Researcher: The target is a Lreu_0056 family protein from Limosilactobacillus reuteri: MTAQQSSSSNKAQEQSSSTSTASESNLSPQQLGTLVALYQDPDWFKEYLKDGIMYYGTEDGSGKEIAGYNYVTANGDPTSYIYFKQNGDDVTIKQVIPEGDESVAEASLHTKHITVSRLLSDYYVNQSQKDEVNGYADQLKPESQYQSDMENKN

The starting binder is a nanobody, numbered sequentially along its chain: QVQLVESGGGLVQPGGSLRLSCAASGFTVKYYVMAWFRQAPGKEREGVSWLFGASGYTTYVDSVKDRFTISRHNANNTVYLQMNMLKPEDTAIYYCAAGSFGSPGGGGIEFDYWGQGTQVTVSS

Backbone model:
Amino acid sequence: MTAQQSSSSNKAQEQSSSTSTASESNLSPQQLGTLVALYQDPDWFKEYLKDGIMYYGTEDGSGKEIAGYNYVTANGDPTSYIYFKQNGDDVTIKQVIPEGDESVAEASLHTKHITVSRLLSDYYVNQSQKDEVNGYADQLKPESQYQSDMENKN
Amino acid sequence: QVQLVESGGGLVQPGGSLRLSCAASGFTVKYYVMAWFRQAPGKEREGVSWLFGASGYTTYVDSVKDRFTISRHNANNTVYLQMNMLKPEDTAIYYCAAGSFGSPGGGGIEFDYWGQGTQVTVSS
């Protein structure tokens, strides 16, 4: 584990590499989003990540319940957002979970909590796990790339 | 190379049922919103039903709720619309469409791919 000098050596920050081993006080949004997504639905997350359509970002959120939350999403599908926000060791997770015949617009955000300590102990203990999680985090595309991906390159 | 092909339309009596199919090629339906639209004579085209690919969530315009069901079969890349208790006002050309999302922060759905449509006629 590199001390506090972990590599910010590359300038390509929108596709940024993981800089160091994660800890409770040193999680990037991509690392935390990866851990949360693995906790919520690992097979779904890995499938869509492999297909290159997983994005991460921050909800700018003026007036919204999820204001200031980070998120991951599959292709911008409003039903696929996992919102998360860390406060110390606590992570608040919010998702739309439509129930019965509710529309997406009517469905409430379902909230749950998990600790960073629990996520790390479940997914980030041995070197193989750390390499895997950091690799997944590096594959998340920043939200700024979404518009470019949708507009066709030429 | 992207193609949507509808089938299953036809003539049916009021109260009857039809099942429309939409076979997709050139893309994977589970990554998009798949939708059915219809256009009745003299009317503008309207959305009928939507299936959100990443979750499987479905929604419907009020006039068909409880009568129509959208579904998909991912292994054969096909979307369906089961239409029950059909009424004369359901008479229209039905179109399958595939859409992508405008932006993660609240963009609309852009339906870029369309089939040629299939006629549904509810007589009387």

Where do they meet?

Modeller: The nanobody's CDR1 lies against target E47, D51 and I53, its CDR2 around target D77, P78 and T79, and its CDR3 reaches target Y71, G76 and Y146. Nothing here is measured: structures and outcomes alike come from computation.

Researcher: Is complex formation favoured or disfavoured by A54T, in CDR2?

Modeller: Favoured, in the prediction. Alanine already packs against target Y48 and D77, with backbone hydrogen bonds to W44 and D77. Threonine keeps these, touches target A74 and adds a hydrogen bond to D77, so its methyl and hydroxyl probably both help. This variant becomes the baseline.

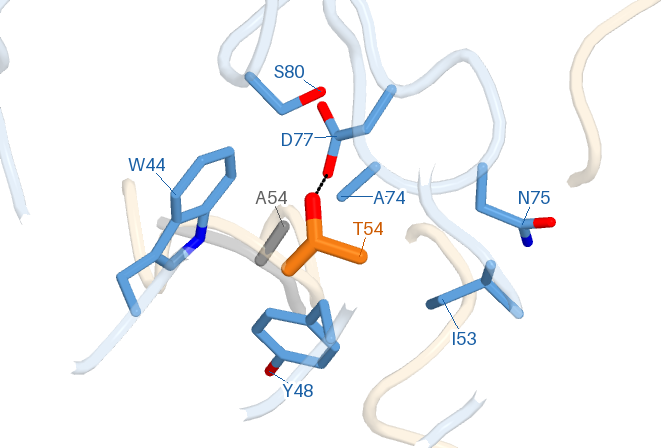
A54T, with the old side chain gray, the new one orange and target residues, including Y48, A74 and D77, blue. Throughout, dashed lines are the polar contacts of just the one model drawn; the discussion ignores those that don't recur across predictions.

Researcher: Does F101S, in CDR3, make this a better binder?

Modeller: Yes, a better one is predicted. The ring's packing on target G76, D77 and P78 gives way to a backbone-to-backbone hydrogen bond with G76. Binder S100 also bonds to target Y146 and binder I109 meets target P78, though CDR2 loses packing on target T79. The smaller residue may let the loop settle closer. It joins the baseline.

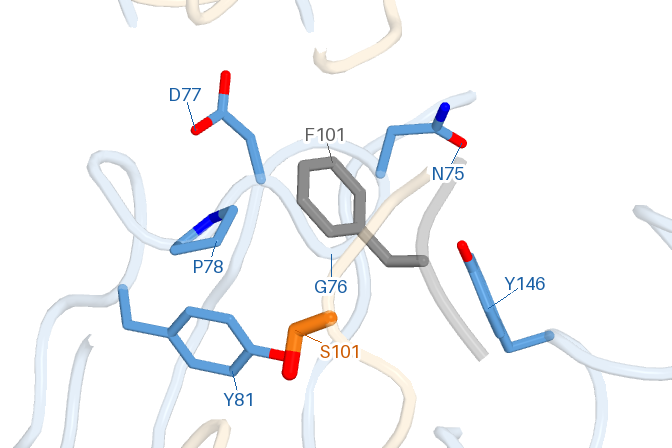
F101S beside target G76, D77, P78 and Y146.

Researcher: Is G107N, also in CDR3, harmful or helpful to the complex?

Modeller: Very harmful, as modelled. Neither residue makes a steady target contact, but the pose shifts, and binder S100 and S101 lose their hydrogen bonds to target Y146 and G76. The contacts don't explain why it moves.

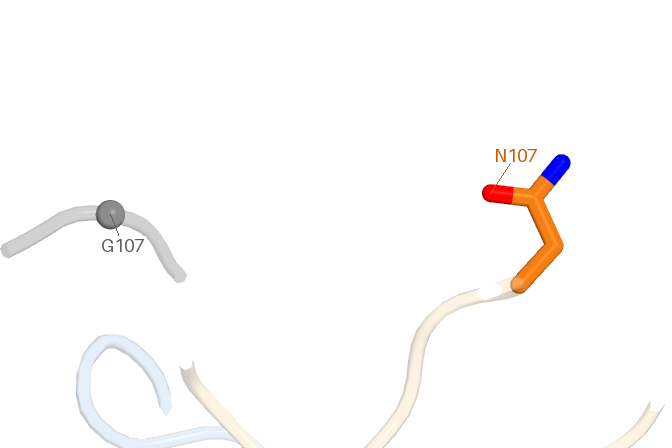
G107N, with the old binder laid onto the new pose and no target residue close enough to draw.

Researcher: Does S100R/G107L improve affinity for the target?

Modeller: Yes, predicted affinity improves greatly. Arginine trades serine's bond to target Y146 for one to N75, and lies along N75, G76, Y146 and M150. Leucine, where glycine had no steady contact, packs into a largely hydrophobic patch of target P78, Y81, Y83 and V96. Binder D112 also gains a salt bridge with target K153. The swaps arrive together, so neither takes sole credit, and both enter the baseline.

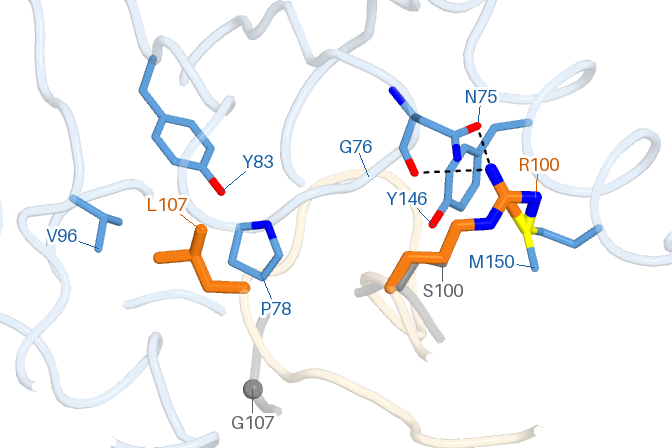
S100R/G107L among target N75, P78, Y83, V96, Y146 and M150.

Researcher: Is complex formation favoured by T59V/R100E, in CDR2 and CDR3?

Modeller: It is predicted to be strongly disfavoured. Valine lacks the hydroxyl that bonds threonine to the backbone of target G100. Glutamate keeps only target M150 among arginine's partners, and the salt bridge to target K153 goes. Either swap could be responsible.

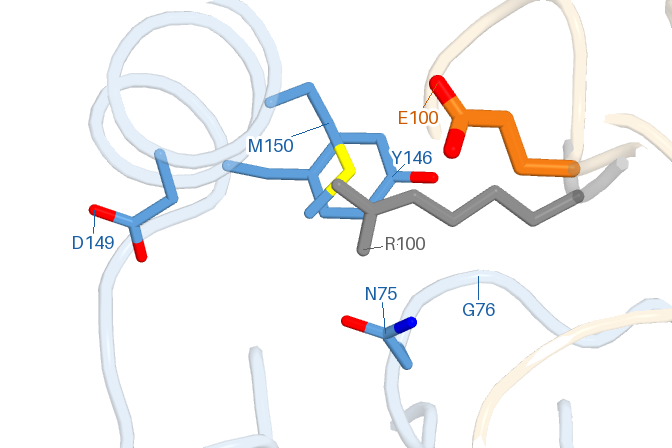
R100E near target N75, Y146, D149 and M150.

Researcher: Does R100G/L107G make a better binder?

Modeller: No, a far worse one is expected. One glycine only grazes the surface around target N75 and Y146, and the other leaves the patch around target Y83 empty. Binder S101 also loses its hold on target G76 and Y81, suggesting that these side chains help seat the loop.

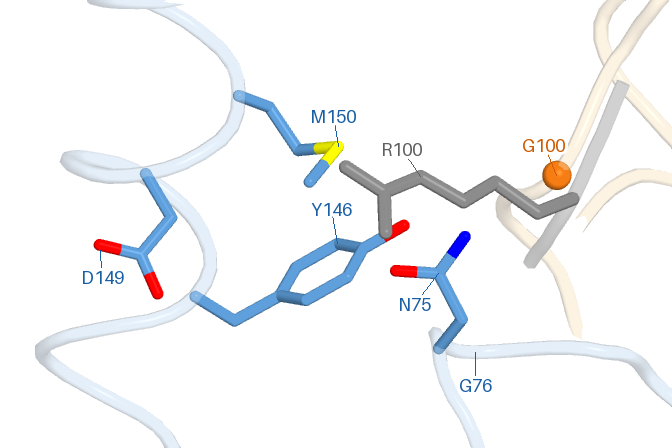
R100G beside target N75, G76, Y146 and M150.

Researcher: Is F52N, in CDR2, harmful or helpful?

Modeller: Severely harmful, by the prediction. Phenylalanine rests on target D77, P78, T79 and V104, whereas with asparagine no reliable binding pose emerges. A small polar amide presumably cannot replace the ring's broad nonpolar face.

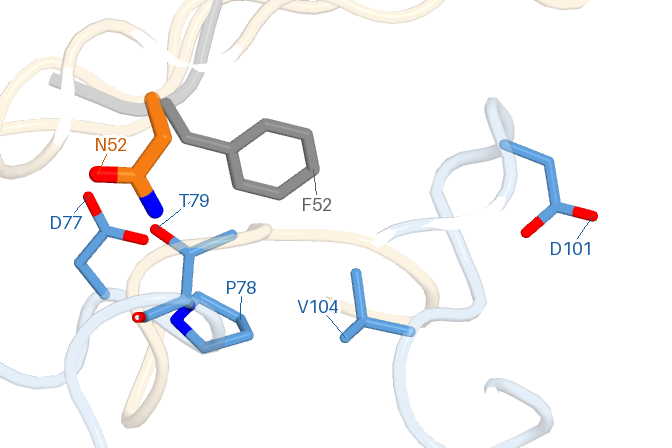
F52N laid onto the earlier design's pose, with target D77, P78, T79 and V104.

Researcher: Does R100M improve affinity?

Modeller: No, computed affinity drops. Methionine still packs on target Y146 and M150, but loses G76 and the hydrogen bond to N75, and the bridge from binder D112 to target K153 disappears. This lone swap suggests that arginine's charged, hydrogen-bonding tip matters as well as its length.

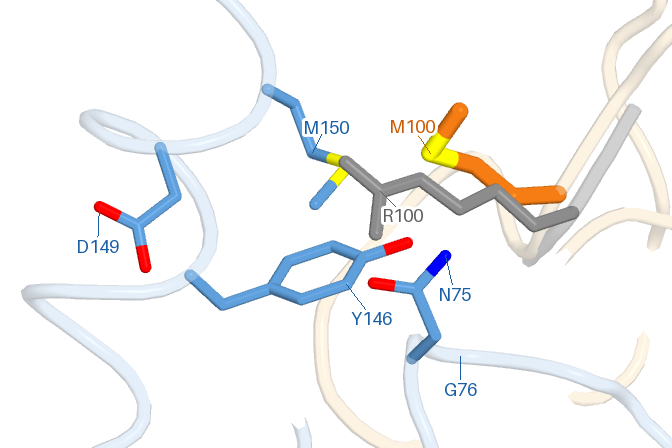
R100M among target N75, G76, Y146 and M150.

Researcher: Is complex formation favoured or disfavoured by T54A/R100G?

Modeller: Heavily disfavoured in the model. Alanine gives up target A74 and the extra hydrogen bond to D77, while glycine merely brushes target G76. Binder K30 and Y31 lose some packing too. Both swaps remove side chains that earlier variants support, though their shares can't be separated.

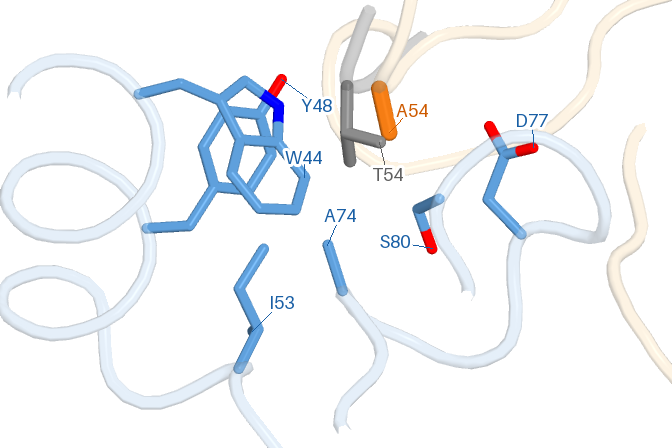
T54A beside target W44, Y48, A74 and D77.

Researcher: Does G26L, in CDR1, make a better binder?

Modeller: No, it is predicted to be about the same. Neither residue has a steady contact with the target, so the added bulk apparently has nothing to pack against. The baseline keeps glycine.

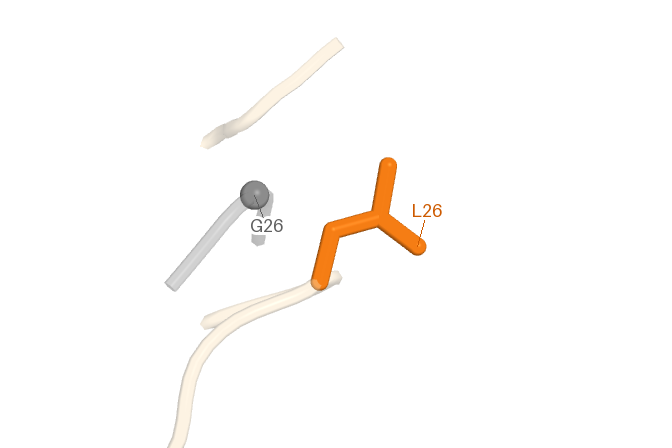
G26L, with no target residue near enough to draw.

Researcher: Is F52L/I109R harmful or helpful to the complex?

Modeller: The prediction is very harmful. Binder F52 and I109 both pack on target P78, and with leucine and arginine there the nanobody has no dependable placement. Losing the ring, putting a charge beside that nonpolar proline, or both could account for it.

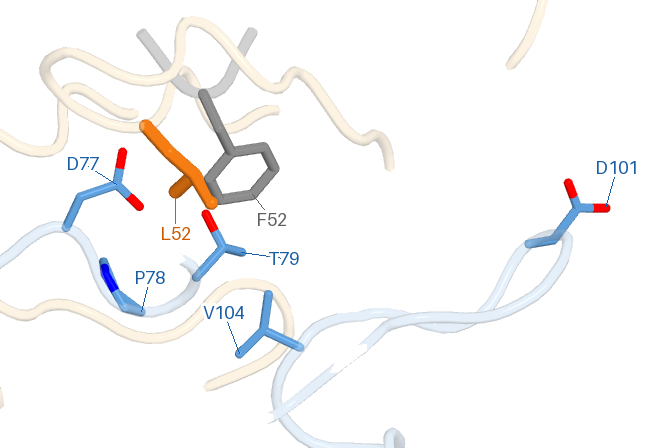
F52L with target D77, P78, T79 and V104.

Researcher: Does Y31V, in CDR1, improve affinity?

Modeller: No, predicted affinity falls sharply. Valine keeps the packing on target Y48, I53 and N75 and the backbone bond to N75. It loses both packing and a hydrogen bond with target D51, and binder R100 slips off target G76. Tyrosine's reach and hydroxyl are probably what is missed.

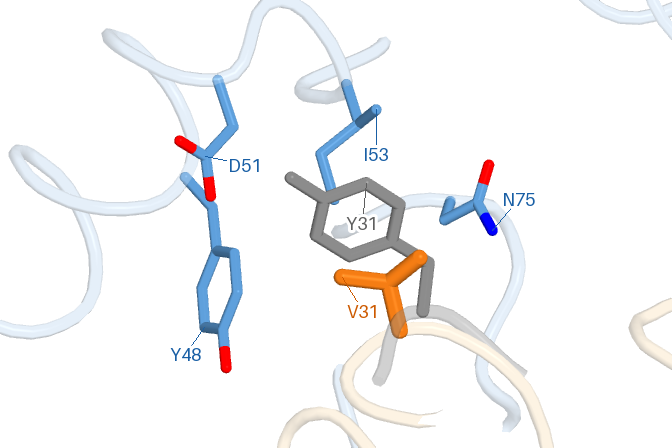
Y31V among target Y48, D51, I53 and N75.

Researcher: Is complex formation favoured by P104W, in CDR3?

Modeller: It is computed to be strongly disfavoured. Proline packs on target E143 and Y146, and its backbone bonds to target Y71 and Y81. Tryptophan touches only target Q147, and binder L107 loses target Y81 and Y83. The compact, rigid proline likely holds a loop shape that the bulky indole disturbs.

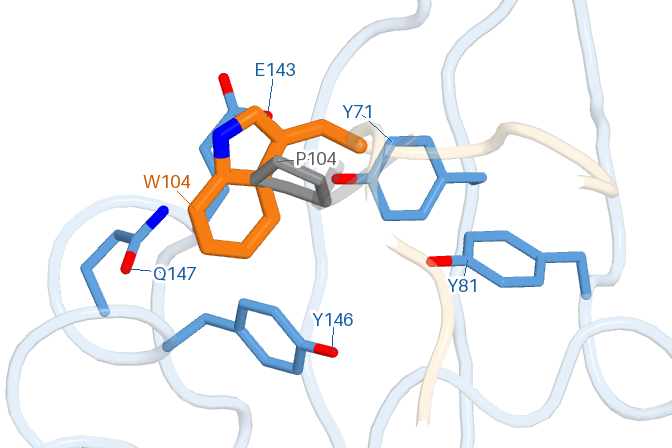
P104W near target Y71, Y81, E143, Y146 and Q147.

Researcher: Does G106F/L107H make a better binder?

Modeller: No, a much worse one is predicted. Where glycine only skims the target, phenylalanine packs on target V96 and V104 and makes backbone bonds to E59 and K64. But histidine leaves leucine's hydrophobic patch and hardly reaches target E59 and K64. The new contacts seem not to repay that loss, although neither swap is isolated.

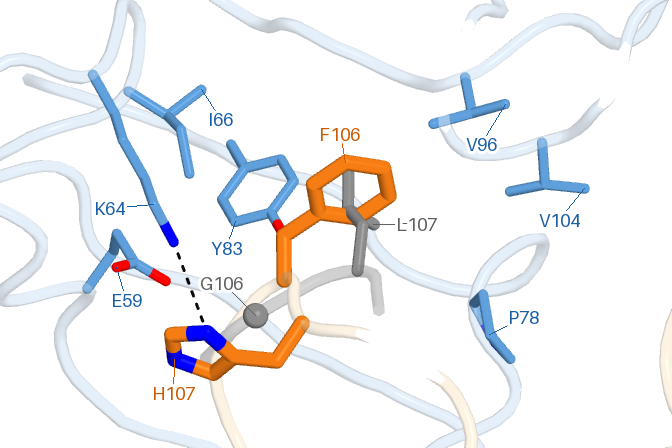
G106F/L107H with target E59, K64, P78, Y83, V96 and V104.

Researcher: Is R100S/S103N harmful or helpful?

Modeller: Very harmful, as modelled. Serine bonds to target Y146 but gives up arginine's wider contact, and binder position 103 scarcely meets the target with either residue. Binder L107 gains target V104 but loses P78 and Y81. Losing arginine is a plausible cause, though the asparagine may contribute.

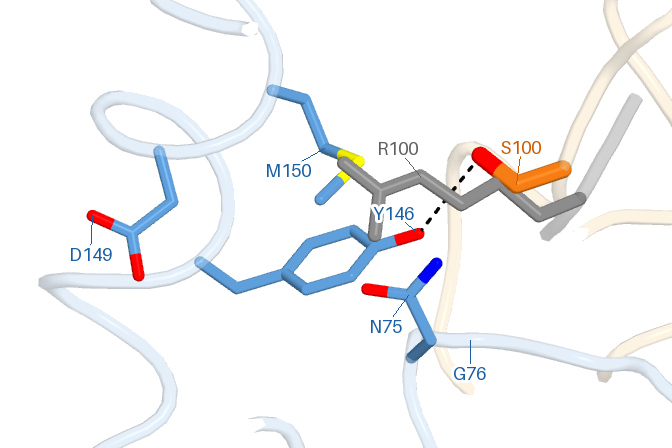
R100S beside target N75, G76, Y146 and M150.

Researcher: Which design comes out best overall?

Modeller: The one carrying A54T/S100R/F101S/G107L, predicted to be far better than the start, with a confidently modelled interface: QVQLVESGGGLVQPGGSLRLSCAASGFTVKYYVMAWFRQAPGKEREGVSWLFGTSGYTTYVDSVKDRFTISRHNANNTVYLQMNMLKPEDTAIYYCAAGRSGSPGGLGIEFDYWGQGTQVTVSS

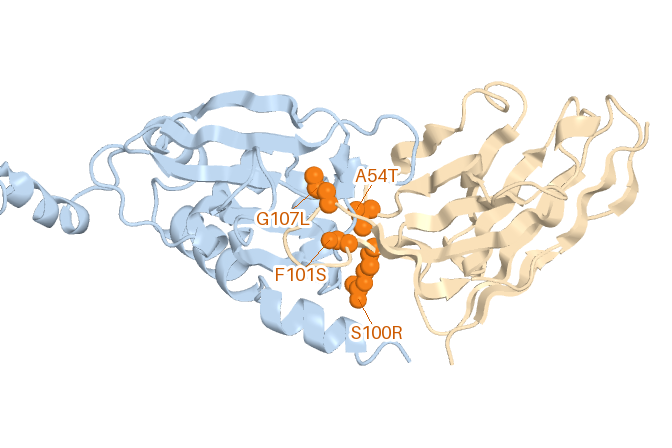
The final complex, with the target pale blue, the binder pale orange and side chains that differ from the start as orange spheres.

Researcher: What does this target want from a binder?

Modeller: The predictions favour a binder that surrounds the target's N75 to P78 loop. From CDR1 and CDR2, they favour tyrosine at 31 to reach target D51, an aromatic ring at 52 over target P78, and threonine at 54 to bond with target D77.

In CDR3, they favour arginine at 100, spanning target N75 to M150, a small serine at 101 and proline at 104. Leucine at 107 suits the patch around target Y83 and V96, though its evidence comes from paired swaps.

They argue against shortening the side chains at binder positions 31 and 100, polar residues at 52 or 107, and bulk at 104. Adding a hydrophobic side chain away from the interface, as at 26, brings no predicted gain.